The target was an acyl-CoA thioesterase from an Alphaproteobacteria bacterium. Its site combined a hydrophobic face of the N-terminal helix with a neighbouring patch of positive charge.

Target sequence: MNLWLRLIYFLFAVRFRKPIRALTPCTTPFRCWPADLDTLLHMNNSRYLAIMDIARIDLITRCGLWKKLRSRGHYPIVEAQTIRYRKSIKLFQRFTIVTHIQGWDEKSFYLTQTFMRGNEIVAEAMLKGRFLKSTRGTVPPADIMEMAGYPRLSPPIPKLIAAWAKTLVLKA

Starting design, a 78-residue minibinder: HMTAKEKFIQRFEEEMESFKEDLKDVAKYYFPYLPESPSGNPFGLSPEELAAAKKEFKALAAAFQAFLKEVLKRMKAQ

Structure prediction before any mutation:
């Protein structure tokens, strides 16, 4: 399935999925289609990153933030992400991504996104992202969480993610 | 006294209209109009690449909306 068509379909279909709370792990189902494959007949590494975007939209929509952010001209960007591939995803295999907001600082959200085949972890990602204003500047995550009806104070960021985030400001 | 089917059809129609607005918003995000600001192209695409991607997205979005309208029509007709 073409990536744009998958996104368009998903943007409609997500409206009929059950609401969740923003800090609840969000499970998004997928299938590996022929367009997702590389020449070795495994899911292309770049497709992991693109499908992760769709899974984050699932979370943002189901927790009630999508319309609020989009109506204000706010849009997400990925500042950094790391992914470890444990097992390949092959043609027509079903898999899920479990997306979980782990915390935030003054500018950025920290998330995990875990690729699952059944109960088996097949890939793991950590992601640092933020929302930008169409008028320039960063939308503070605390404002976004308050918009969703949550406290502004972040839960403790897990040590592994905090350590990874620290490497992003270090030169080589 | 709406039936479950009639309630679903009404909701489907309402979501189609709201979805049309979401498609416009996604087009702005993934294909930002060049803003007055120099940071308005977050994907770093050339003008040609942006135009081509936007054209493809709009064509697919239009085709999908046409499909949804046909689905709605068939649900209303039984």
């Amino acid at each position: 399935m073409n990536l744009w068509l998958r996104l368009i379909y998903f943007l409609f279909a997500v409206r009929f999925r059950k609401p969740i709370r923003a800090l609840t792990p969000c499970t998004t189902p997928f299938r590996c289609w022929p367009a997702d494959l590389d020449t070795l007949l495994h899911m292309n590494n770049s497709r992991y990153l693109a499908i992760m975007d769709i899974a984050r939209i699932d979370l943002i929509t189901r927790c009630g933030l999508w319309k609020k952010l989009r109506s204000r001209g706010h849009y997400p960007i990925v500042e950094a992400q790391t992914i470890r591939y444990r097992k390949s995803i092959k043609l027509f295999q079903r898999f899920t991504i479990v997306t979980h907001i782990q915390g935030w600082d003054e500018k950025s959200f920290y998330l995990t996104q875990t690729f699952m085949r059944g109960n088996e972890i097949v890939a793991e990602a950590m992601l640092k992202g933020r929302f930008l204003k169409s008028t320039r500047g960063t939308v503070p995550p605390a404002d976004i969480m308050e918009m969703a009806g949550y406290p502004r104070l972040s839960p403790p960021i897990p040590k592994l993610i905090a350590a990874w985030a620290k490497t992003l400001v270090l030169k080589a | 006294h709406m039936t479950a089917k009639e309630k679903f059809i009404q909701r489907f129609e309402e979501e189609m209209e709201s979805f049309k607005e979401d498609l416009k918003d996604v087009a702005k995000y993934y294909f930002p109009y060049l803003p007055e600001s120099p940071s308005g192209n977050p994907f770093g695409l050339s003008p040609e690449e942006l135009a081509a991607a936007k054209k493809e997205f709009k064509a697919l979005a239009a085709a999908f909306q046409a499909f949804l309208k046909e689905v709605l029509k068939r649900m209303k007709a039984q």

All structures and binding effects described here came from computation, not experiment.

The binder had two helices joined by a long loop. Both helices laid hydrophobic side chains along the target's Trp4, Ile8 and Phe12, and the first also reached its Arg15, Phe16 and Arg70. Each variant was made from, and compared with, the best design so far, called the reference.

The first variant had glutamine in place of Phe8, proline in place of Asp22 and tryptophan in place of Pro42. In the first helix, Phe8 had rested on target Phe16, and Asp22 had paired with target Arg15 and hydrogen-bonded to Trp66. Pro42, in the loop, had no lasting contact. Computed binding went down sharply, and the model could not place the binder reliably. Proline may have both disrupted the helix and removed a useful charge, but the swaps were not separated.

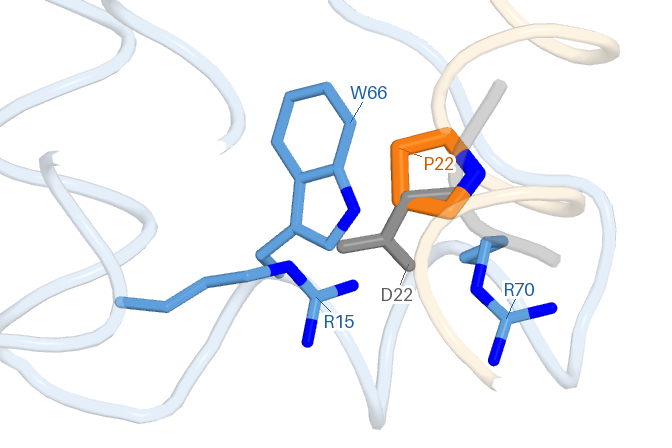
Proline (orange) in place of Asp22 (gray), with target Arg15, Trp66 and Arg70 (blue). Throughout, dashed lines are the polar contacts of just the one model drawn; the text goes by what most predictions agree on, which may be fewer bonds.

Leucine went in place of Phe31, a loop residue lying against target Trp4. The variant ranked lower. Leucine still met Trp4, but the binder shifted, its Tyr30 leaving Trp4 for target Tyr75 and Pro76. The aromatic ring probably helped hold this end in position.

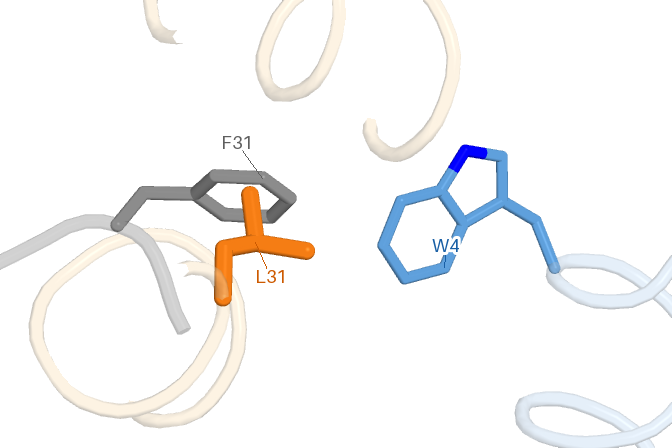
Leucine in place of Phe31, with target Trp4.

Next came aspartate in place of Ser18, a first-helix residue that had hydrogen-bonded to target Arg15. The swap was predicted to improve binding, and this became the reference. Aspartate formed salt bridges with target Arg15, Lys67 and Arg70, suggesting that a negative charge suited this basic patch better than a neutral hydroxyl. The binder's Asp22 also gained a salt bridge to target Arg70, and its Tyr30 a hydrogen bond to target Asp53.

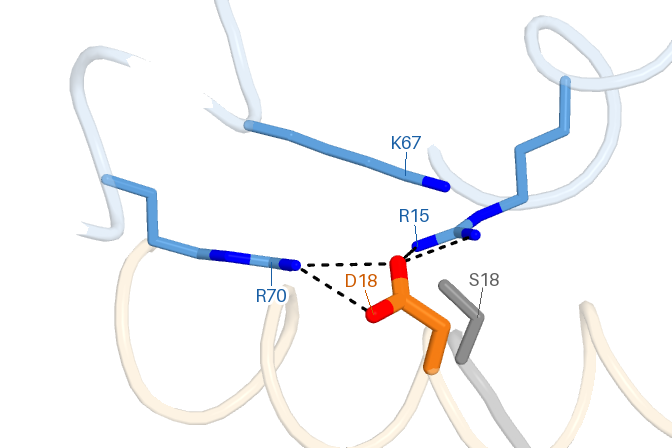
Aspartate in place of Ser18, with target Arg15, Lys67 and Arg70.

Asparagine was tried in place of the adjacent Phe19, which had covered target Leu11 and Phe12. By the model, this variant was less likely to bind. Asparagine touched Phe12 and hydrogen-bonded to target Arg15, but missed Leu11, and nearby packing loosened. A small amide apparently could not replace a ring on this greasy surface.

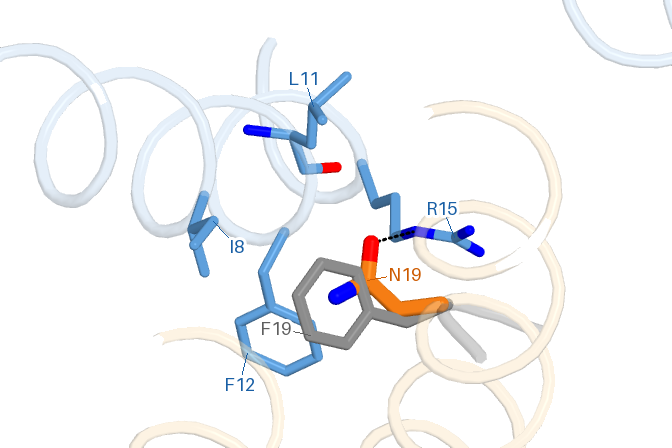
Asparagine in place of Phe19, with target Ile8, Leu11, Phe12 and Arg15.

In the second helix, tyrosine went in place of Leu60, which had only grazed target Asn2, Trp4, Leu5 and Ile8. Computed binding went down. Tyrosine settled against Asn2 and Trp4, but the binder's Tyr30 lost target Trp4 and Leu7, and its Glu56 switched hydrogen-bond partners from Asn2 to Trp4. The larger ring may have disturbed the fit around Trp4.

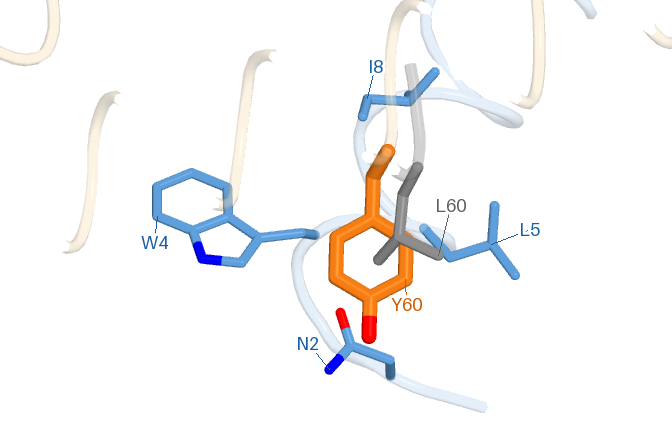
Tyrosine in place of Leu60, with target Asn2, Trp4, Leu5 and Ile8.

Another variant combined isoleucine in place of Asp22, tyrosine in place of Pro38 and valine in place of Phe64. Asp22 had engaged target Arg15, Trp66 and Arg70, the loop's Pro38 had no regular partner, and the second helix's Phe64 had covered target Ile8, Tyr9 and Phe12. It ranked far lower, with no dependable binding arrangement. Lost charge pairing and reduced hydrophobic bulk were both plausible causes.

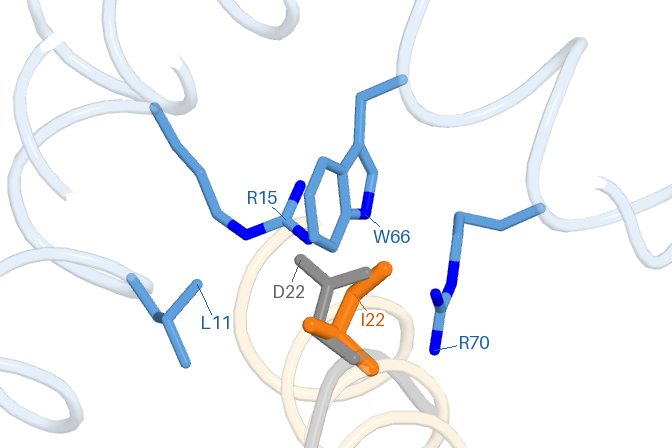
Isoleucine in place of Asp22, with target Leu11, Arg15, Trp66 and Arg70.

Glutamine was put in place of Asp18, the partner of target Arg15, Lys67 and Arg70. This was predicted to impair binding. Glutamine lay against Arg15 and Lys67 but could form no salt bridges, which pointed to charge as the useful property here.

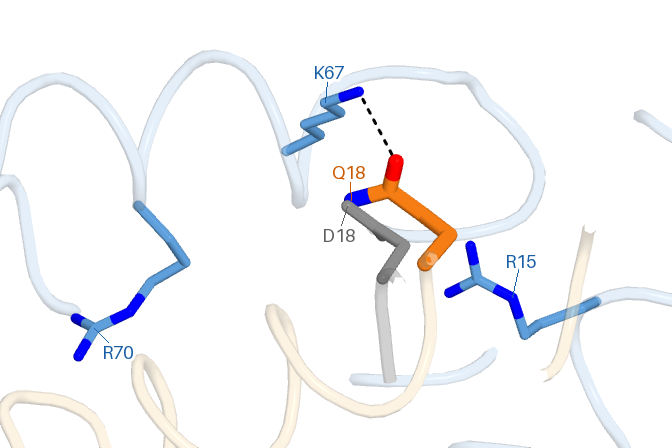
Glutamine in place of Asp18, with target Arg15, Lys67 and Arg70.

With glutamate in place of Asp18, facing the same basic residues, computed binding was essentially unchanged, and the reference kept aspartate. Glutamate made salt bridges with target Arg15 and Lys67, so side-chain length seemed to matter less than charge.

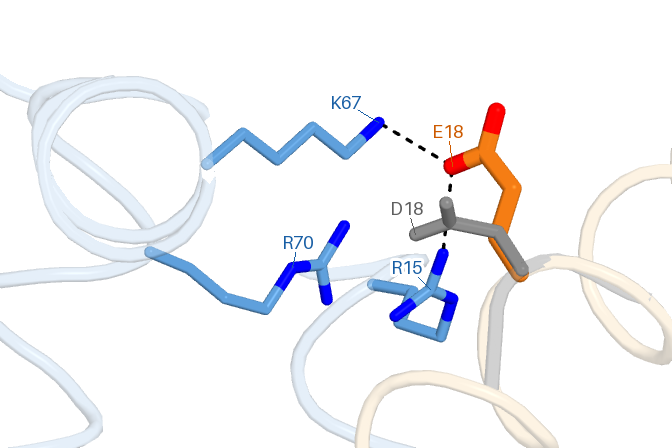
Glutamate in place of Asp18, with target Arg15, Lys67 and Arg70.

Glutamine in place of Asp18 was then joined by leucine in place of Val26 and arginine in place of Tyr30, all in the first helix. Asp18 had held the basic patch, Val26 had touched target Leu11 and Trp66, and Tyr30 had met target Trp4, Leu7 and Asp53. The variant ranked lower. The binder shifted, with glutamine hydrogen-bonding to target Lys67, leucine only brushing Leu7 and Leu11, and arginine lying on Tyr75 and Pro76. Glutamine had been unfavourable alone, so the other swaps' share was unclear.

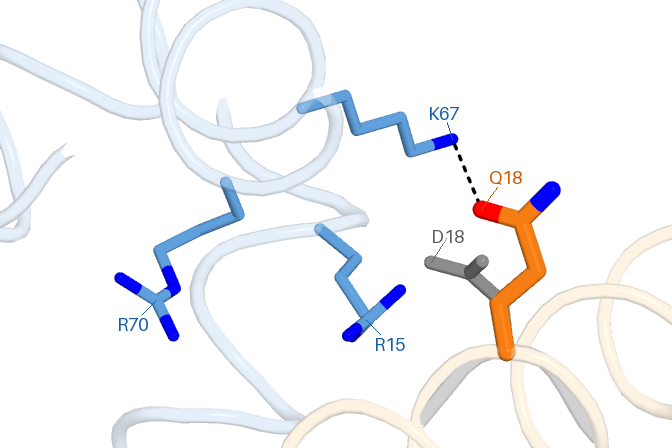
Glutamine in place of Asp18 in the combined variant, with target Arg15, Lys67 and Arg70.

The next variant carried serine in place of Glu15, lysine in place of Tyr30 and tryptophan in place of Ser39. Glu15, in the first helix, had paired with target Arg15 and leaned on Phe16. Tyr30 had met target Trp4, Leu7 and Asp53, and the loop's Ser39 had skimmed target Ile77. The model judged it much less likely to bind and found no convincing placement. Losing an acid and an aromatic ring together may have been responsible, though the bulky tryptophan could also have interfered.

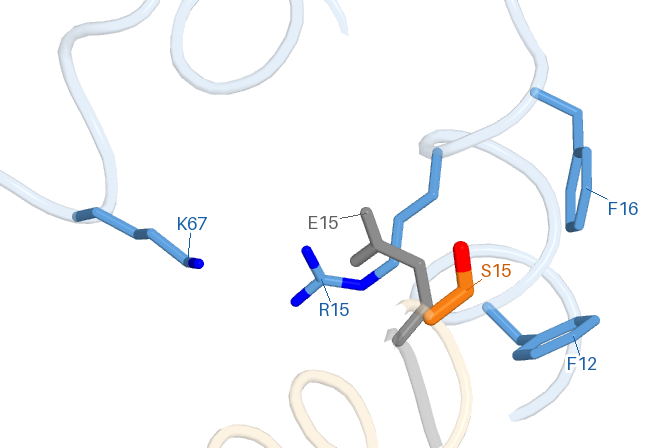
Serine in place of Glu15, with target Phe12, Arg15, Phe16 and Lys67.

Serine in place of Tyr33, glutamine in place of Phe43 and serine in place of Ala53 came together. In the loop, Tyr33 had no consistent contact, while Phe43 had touched target Leu3, Trp4 and Ala50. Ala53, in the second helix, had also met Trp4. Computed binding went up, and all three swaps entered the reference. The binder's Gln43 and Ser53 both rested on Trp4, while Ser33 stayed free. These contacts did not explain the gain, and no single swap could be credited.

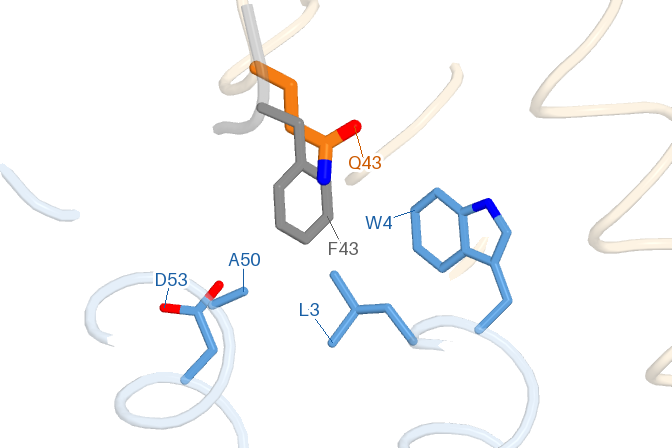
Glutamine in place of Phe43, with target Leu3, Trp4, Ala50 and Asp53.

Asparagine went in place of Ser37, a loop residue with no stable hold on the target. The variant ranked about level and was not kept. Asparagine just reached target Tyr75, Pro76 and Ile77, probably too lightly to matter.

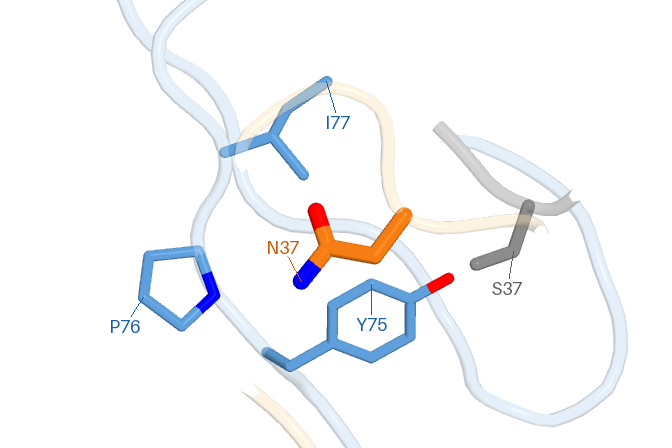
Asparagine in place of Ser37, with target Tyr75, Pro76 and Ile77.

Glutamate was tried in place of Arg74, which lay on the second helix outside the interface. Computed binding hardly moved, and the reference stood. Glutamate found no partner either, which likely explained why the charge reversal was tolerated.

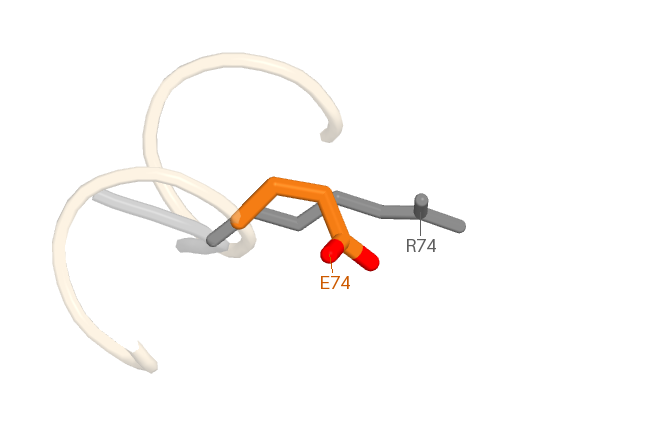
Glutamate in place of Arg74, with no target residue near enough to draw.

Leucine in place of Phe64 changed the side chain covering target Ile8, Tyr9 and Phe12. The swap was predicted to impair binding. Leucine kept only Ile8, although the binder's Leu60 gained target Leu5. Spanning this surface seemed to take a broad ring as well as hydrophobicity.

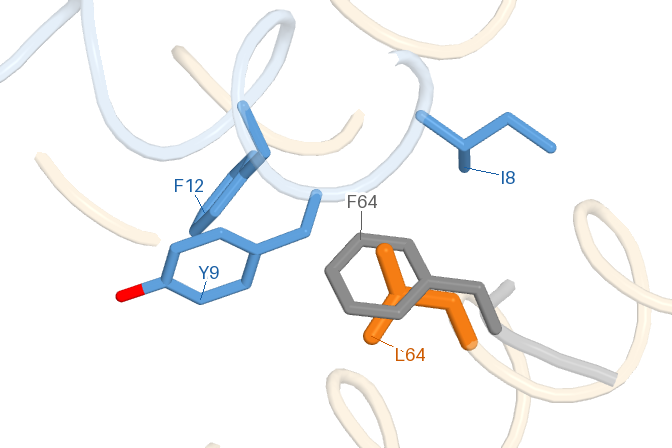
Leucine in place of Phe64, with target Ile8, Tyr9 and Phe12.

Alanine went in place of Arg11, a first-helix residue that had hydrogen-bonded to the backbone of target Arg15 and lain against Phe16. The variant ranked lower. Alanine reached neither, and the binder's Phe8 and Met16 lost target Phe16 and Phe12, respectively. The long arginine probably secured this end of the interface.

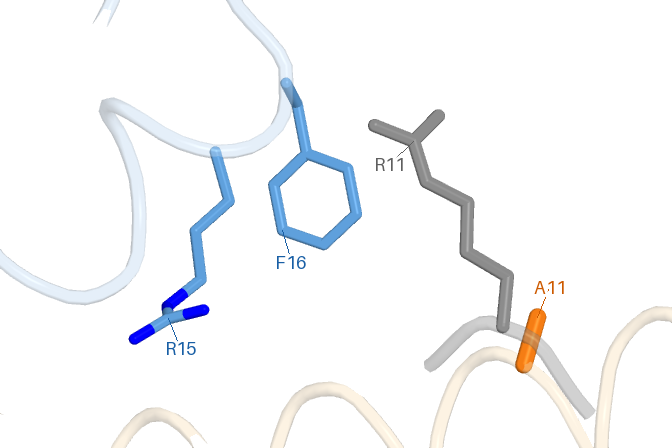
Alanine in place of Arg11, with target Arg15 and Phe16.

A further variant had asparagine in place of Tyr29, lysine in place of Pro32 and glycine in place of Ser39. Tyr29, late in the first helix, had grazed target Pro76. In the loop, Pro32 had no lasting contact and Ser39 had brushed target Ile77. Computed binding stayed about the same, and the swaps were not adopted. Asparagine met target Tyr75, lysine skimmed it, and glycine had no partner. The binder's Asp25, Val26 and Tyr30 lost interactions with target Arg70, Leu11 and Leu7, respectively, so these were perhaps dispensable or offset.

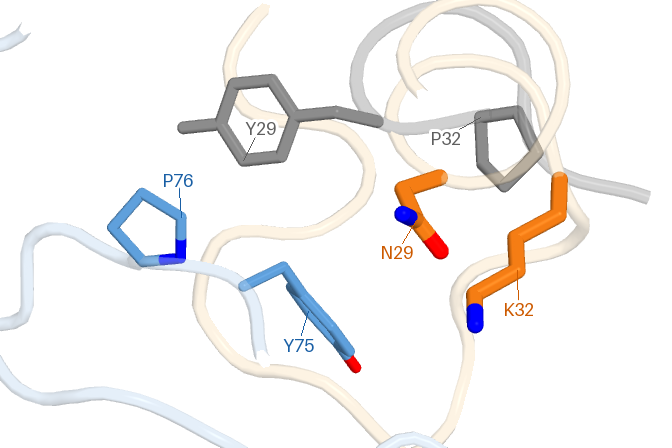
Asparagine in place of Tyr29 and lysine in place of Pro32, with target Tyr75 and Pro76.

The best design carried aspartate in place of Ser18, serine in place of Tyr33, glutamine in place of Phe43 and serine in place of Ala53. It ranked far higher than the start, and its interface was predicted with confidence.

Final sequence: HMTAKEKFIQRFEEEMEDFKEDLKDVAKYYFPSLPESPSGNPQGLSPEELAASKKEFKALAAAFQAFLKEVLKRMKAQ

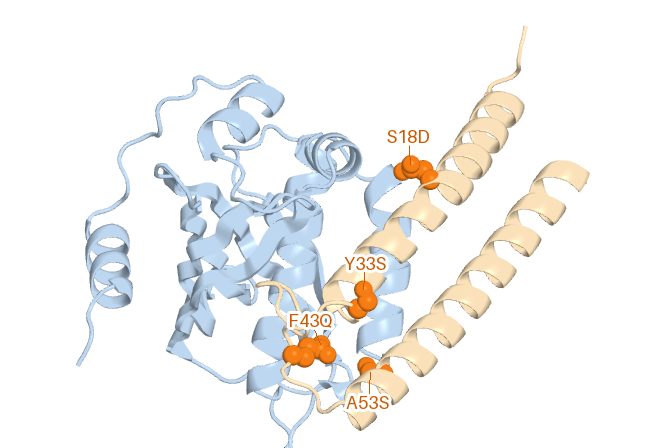
The final complex, with the target pale blue, the binder pale orange and the side chains changed from the start as orange spheres.

The predictions favoured a binder that met the target's basic patch with acids and its hydrophobic helix with aromatic rings. Binder position 18 did best with aspartate or glutamate, flanked by Glu15 and Asp22, opposite target Arg15, Lys67 and Arg70. Phenylalanine was preferred at binder positions 19 and 64, which together covered target Ile8, Tyr9, Leu11 and Phe12, and at 31, against target Trp4. Arginine was favoured over alanine at 11, beside target Phe16. The binder's Glu15, Asp22 and Tyr30 also looked worth keeping, though they were changed only alongside other residues. Several loop positions and the noncontacting position 74 tolerated change. The model disfavoured a neutral residue at 18, smaller side chains at 19, 31 and 64, tyrosine at 60 and, less certainly, proline within the first helix.